# Side-chain replacements in a helical minibinder against a DUF4878 protein

The starting design was a 77-residue minibinder that laid two helices against a DUF4878 domain-containing protein from Pirellulaceae. All structures and binding effects described here were predicted by computer, and none was measured.

Target sequence: MWKIIGTLLSIGLGVAITYWEMVPQTHVPYDTWTMSEEEAYDVAEATLRYQFEQAEKIPQTKQKRWMVMTYGDLASAEFMTRFSDRKNLAIDYPENPKQAEQIALFVIERTKRIDDETMVVTASTVGADPKAVGPTLDDFVVVLTNGKWEVDPTRAVEP

Starting binder: NEELEALKQFARFLESKIEKFDRRIEALEKDKSSSMSPSEKEAKLESLRDSKNMLVPLKQSFENQIEEVEKKLAEQQ

On binder helix 1, A6, Q9, F10, F13 and L14 covered the target's strand residues S124 and V126 and its V133–P135 loop. Farther along, the binder's K17 and R24 formed salt bridges with target E109 and D73, respectively. Helix 2 set M54, L55 and L58 against a nonpolar patch that included target M69, L74, I103 and L105, while its P57, Q60 and S61 met the target's P94–P97 stretch. Each variant was built on the best design so far, the incumbent, and compared with it.

## Q9->L/P57->I

Binder Q9 rested on target P135, and P57, in helix 2, on target P94 and N96. The double replacement scored above the starting design and became the incumbent. L9 lay against target G134, while I57 spanned P94, E95, N96 and P97. Binder S61 gained a hydrogen bond to the P97 backbone, although S51 lost its bond to target L74 and M54 lost some packing. Isoleucine covers more surface than proline and restores a helical backbone NH, which may have helped, but neither replacement was tested alone.

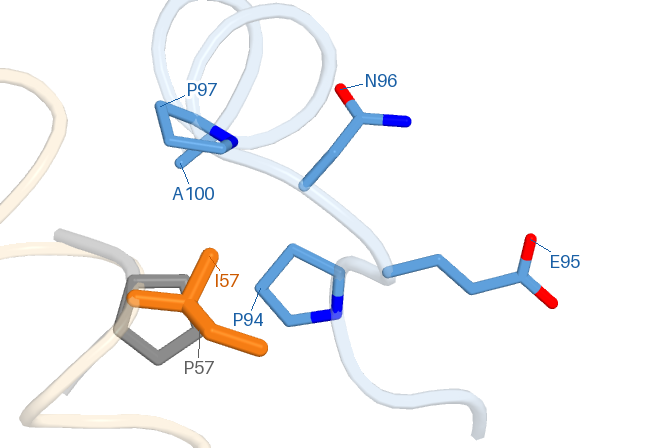
P57->I beside target P94–P97 and A100, with the old side chain gray, the new one orange and target residues blue. The close-ups each come from a single predicted structure, whose polar contacts are dashed; a bond that most other predictions lack is treated as absent in the text.

## S51->T

In the incumbent, S51 of helix 2 sat against target L74. Threonine scored about the same and was not retained. It kept that contact, so the extra methyl group apparently fitted without adding anything useful.

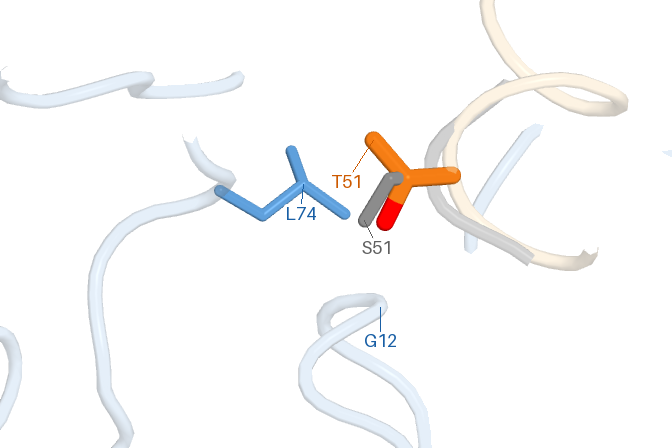
S51->T with target G12 and L74, the old binder overlaid on the new pose.

## R24->Y

R24, on helix 1, paired with target D73 and donated a hydrogen bond to the G72 backbone. Tyrosine was computed to be unfavorable. It found no stable partner, and although binder F21, K44 and S51 picked up contacts with D73, these did not make up the difference. A long cationic side chain probably suits this loop because it can reach both a carboxylate and a backbone carbonyl.

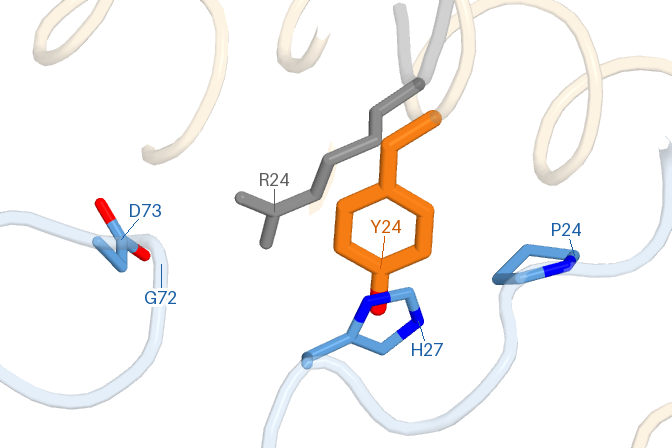
R24->Y near target P24, H27, G72 and D73.

## S51->H

Histidine was next placed at binder position 51, where serine touched target L74. This variant scored far below the incumbent. No reliable pose emerged, so its contacts could not be read. Since threonine was tolerated, the space may admit a small side chain but not a ring.

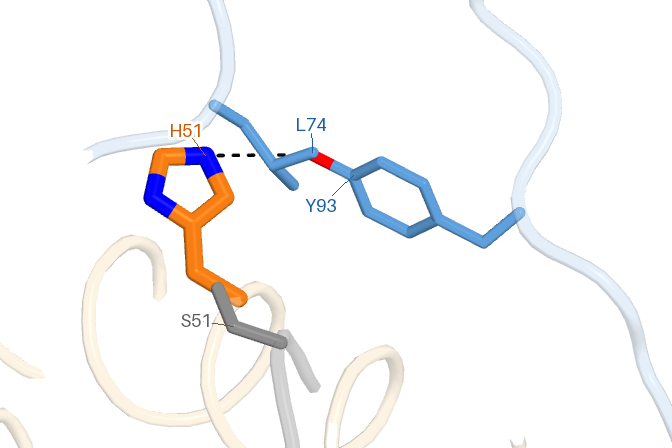
S51->H with target L74 and Y93.

## F10->N

The ring of F10, on helix 1, lay across target V126, G134 and P135. Asparagine was computed to be favorable, and this variant became the incumbent. N10 kept V126 and G134 but gave up P135, while binder L9 now reached target V133 and F13 reached V107. No new hydrogen bond accounted for the gain. The smaller residue may have let its neighbors settle more closely onto the target.

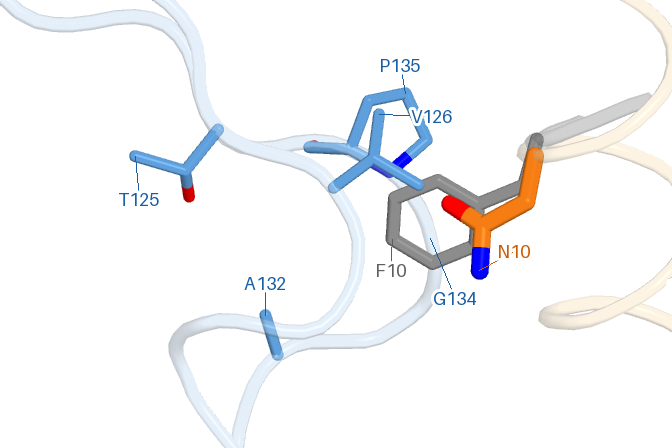
F10->N among target T125, V126, A132, G134 and P135.

## L48->M

L48 of helix 2 only grazed target D73. Methionine left the outcome essentially unchanged, and leucine stayed. M48 made no lasting contact, though binder M54 now touched target M67. Exchanging nonpolar side chains beside an acidic residue at the rim evidently offered little.

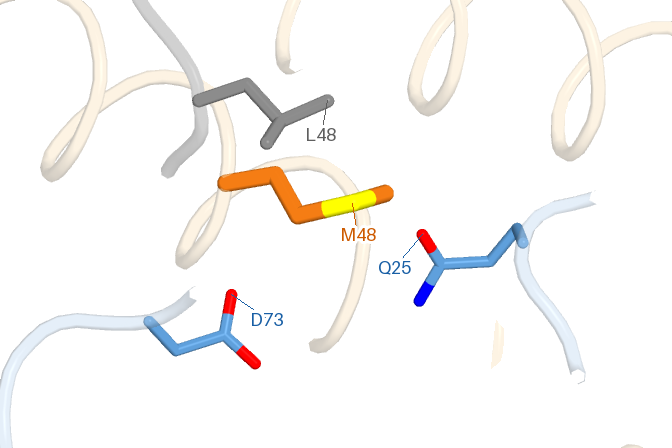
L48->M near target Q25 and D73.

## K20->D

K20 on helix 1 had no persistent target partner. Reversing its charge was computed to be neutral, and the change was dropped. Aspartate was equally unengaged, which probably explains the indifference.

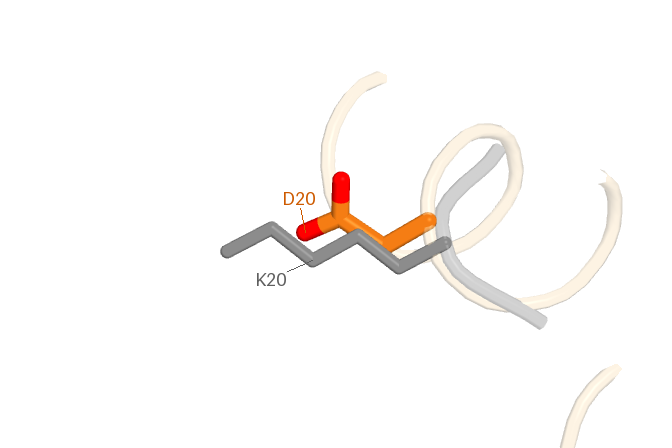
K20->D, with no target residue near enough to be drawn.

## S61->A

S61 of helix 2 touched target P97 and A100 and hydrogen-bonded to the P97 backbone. The alanine variant scored level with the incumbent and was set aside. A61 preserved the packing without the bond, suggesting that a compact fit mattered more here than the hydroxyl.

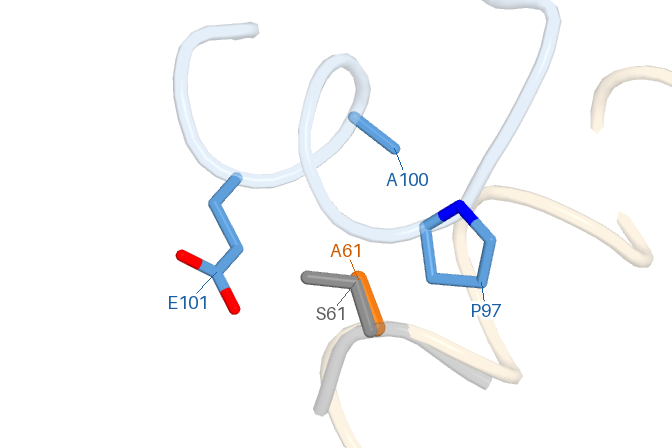
S61->A beside target P97, A100 and E101.

## I57->M/S61->K

Binder I57 covered target P94 through P97, while S61 met P97 and A100. Replacing both was computed to be unfavorable. M57 retained only P94 and N96, and K61 lay against A100 and E101 without forming a salt bridge. Both positions thus lost hold of target P97. Given the alanine result, lost packing was a likelier cause than the lost hydrogen bond, though the replacements could not be separated.

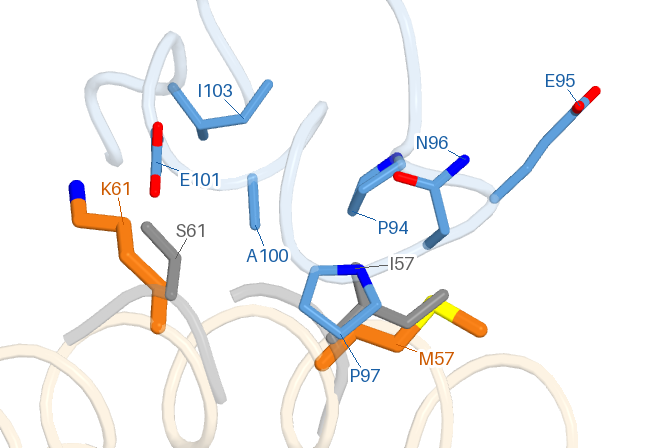
I57->M/S61->K with target P94–P97, A100, E101 and I103.

## A6->W

A6, early in helix 1, touched target V133. With tryptophan there, the design scored far below the incumbent. W6 packed against target V133 and G134 and hydrogen-bonded to the A132 backbone. Contacts shifted elsewhere too: binder N10 gained P135 and F21 and R24 packed on G72, but F13 lost V107 and S51 lost L74. The bulky indole may have pushed the binder out of its seat, at a cost that local gains could not repay.

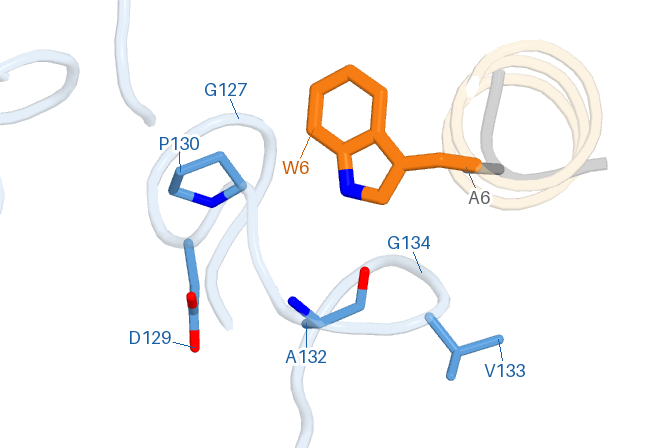
A6->W beside target G127, D129, P130 and A132–G134.

## F13->R/I57->W

On helix 1, F13 covered target V107, S124, V126 and P135; on helix 2, I57 lay along P94–P97. The pair was computed to be strongly unfavorable, and no dependable pose was obtained. A charge on a largely nonpolar patch, a large ring against the loop, or both could have been responsible.

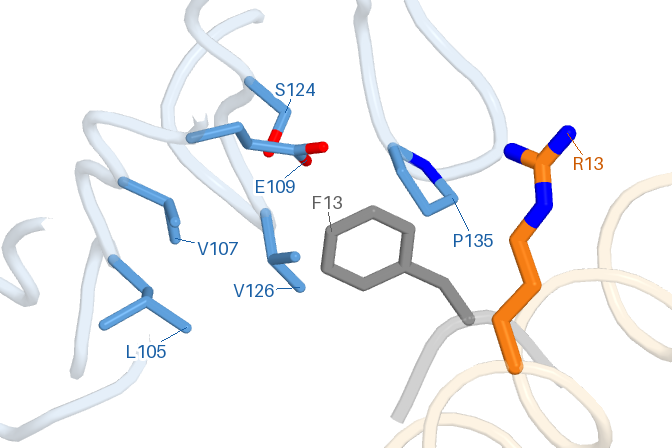
F13->R with target L105, V107, E109, S124, V126 and P135.

## I57->V

This variant shortened only binder I57, the partner of target P94–P97. It scored on a par with the incumbent, which was kept. Valine lost E95 but held P94, N96 and P97. A branched nonpolar side chain reaching both target prolines appeared sufficient.

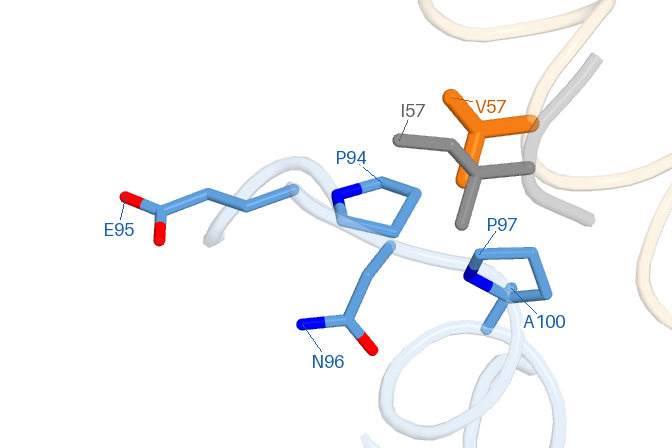
I57->V against target P94–P97 and A100.

## F62->W

F62 of helix 2 leaned on target V126. Tryptophan made no appreciable difference and was not carried forward. It kept V126 and added G127, so there seemed to be room for a larger ring but no reward for it.

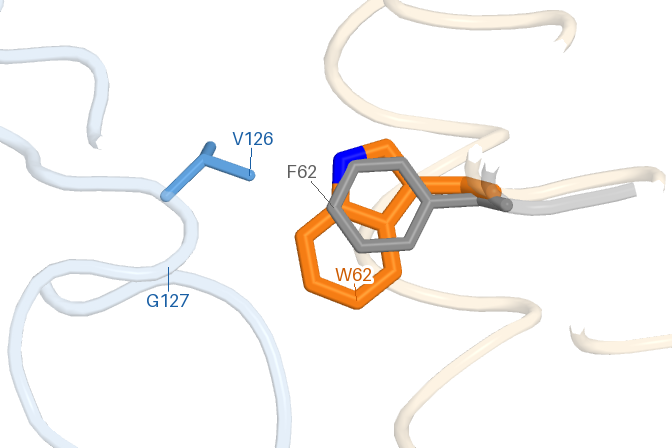
F62->W next to target V126 and G127.

## N64->D

N64, on helix 2, made only glancing contact with target P97. Aspartate was computed to be neutral, so asparagine remained. The contact stayed marginal, and the new charge probably faced solvent.

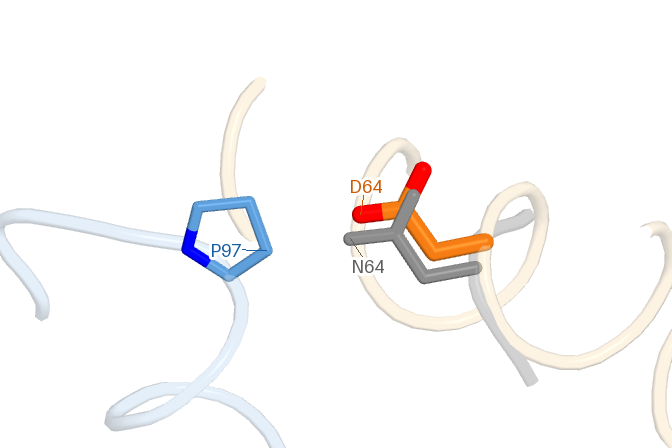
N64->D near target P97.

## F13->S

Here binder F13, which spanned target V107, S124, V126 and P135, was replaced alone. Serine scored below the incumbent. It touched only P135, and a contact gained between binder L14 and target V126 did not compensate. This single replacement indicated that the ring's broad coverage of the strands contributed to predicted binding.

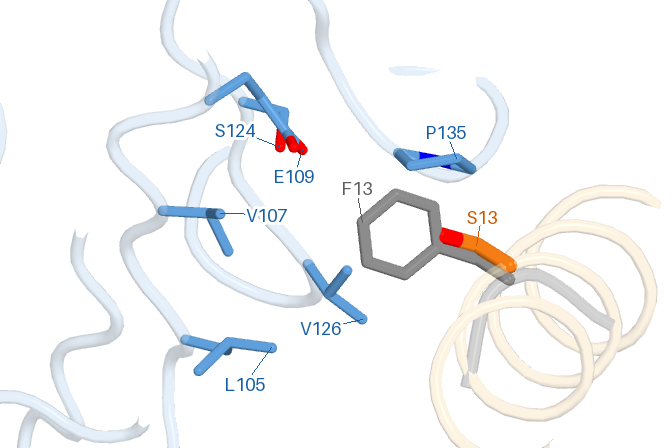
F13->S with target L105, V107, E109, S124, V126 and P135.

## E2->D

E2, at the start of helix 1, just brushed target V133. The shorter acid scored much like the incumbent and was not adopted. Its contact was just as faint, as expected of a peripheral position.

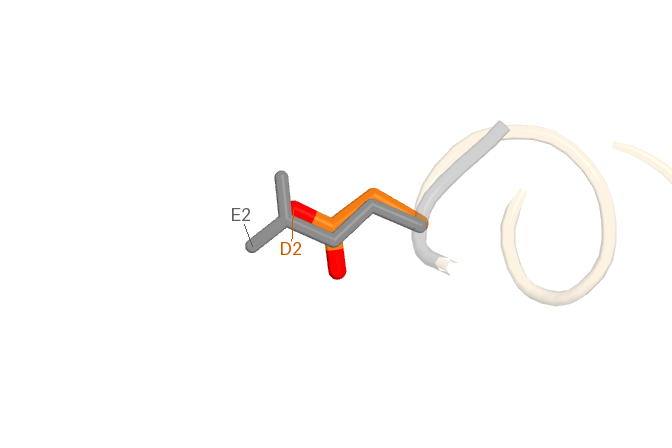
E2->D, with no target residue within drawing range.

## N10->H/I57->K

Binder N10 sat on target V126 and G134, and I57 on P94–P97. Together the replacements were computed to be highly unfavorable. H10 added target P135, as phenylalanine had, but K57 touched only E95. Binder L9 lost V133 and S61 lost its hydrogen bond, while M54 gained M67. Renewed crowding at position 10 and lost packing at 57 were both plausible causes, and neither was isolated.

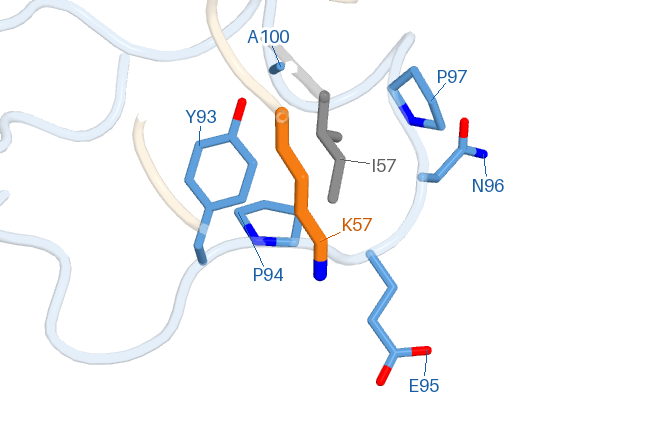
I57->K beside target Y93–P97 and A100.

## F13->I/I57->E

The binder's F13, on target V107, S124, V126 and P135, was again changed along with I57, on P94–P97. The result scored far below the incumbent, and the complex could not be modelled with confidence. Isoleucine may not match the reach of an aromatic ring, and glutamate would bring like charge near target E95, but both explanations remained conjecture.

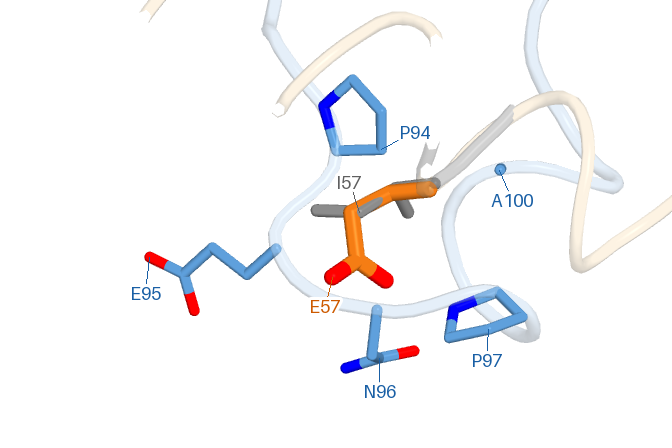
I57->E with target P94–P97 and A100, the variant overlaid on the earlier design's pose.

## N64->Q

Binder N64, which scarcely reached target P97, was lengthened to glutamine. The variant scored neither above nor below the incumbent to any clear degree and was not kept. Q64 did pack against P97, but the firmer contact at the rim brought no computed benefit.

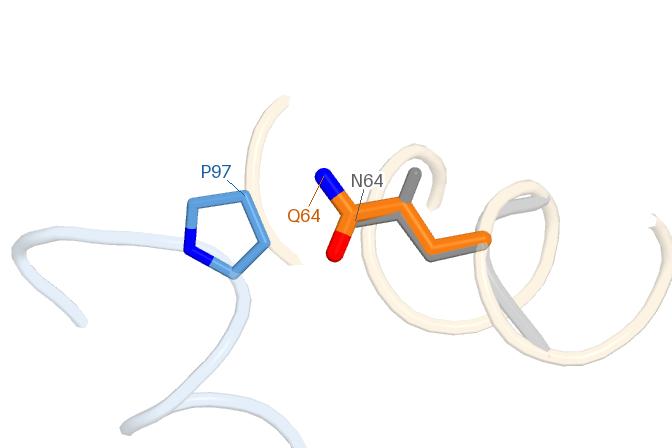
N64->Q near target P97, the old binder overlaid on the new pose.

## The resulting design

The best design carried Q9->L/F10->N/P57->I. It scored above the starting design, and its interface was predicted with confidence.

Final binder: NEELEALKLNARFLESKIEKFDRRIEALEKDKSSSMSPSEKEAKLESLRDSKNMLVILKQSFENQIEEVEKKLAEQQ

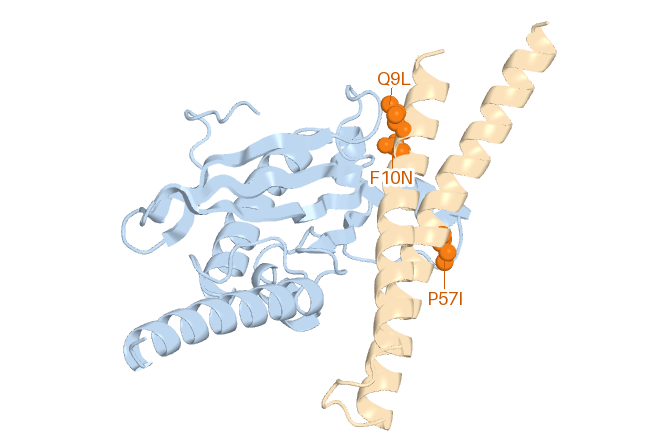
The final complex, with the target pale blue, the binder pale orange and the side chains that differ from the start as orange spheres.

## What the target asks of a binder

On binder helix 1, the predictions favored phenylalanine at 13 over target V107, S124, V126 and P135, and arginine at 24 for target G72 and D73. Beside the target's V133–P135 loop they favored modest size, with alanine at binder position 6 and asparagine at 10. Binder L9 also packed there, though its own contribution was not isolated.

On helix 2, they favored isoleucine or valine at 57 along target P94–P97, serine or threonine at 51 against L74, and serine or alanine at 61 against P97 and A100. Phenylalanine and tryptophan served equally at 62. The K17 salt bridge and the nonpolar contacts of binder F21, M54, L55 and L58 completed the core of the modelled interface, but these residues were never varied.

The predictions argued against large rings at binder positions 6 and 51, shrinking F13, and trading away the charge of R24. Charged or longer residues at 57 appeared only in unfavorable pairs, which warrants caution without proving them at fault. The changes tried at peripheral positions 2, 20, 48 and 64 offered no predicted gain.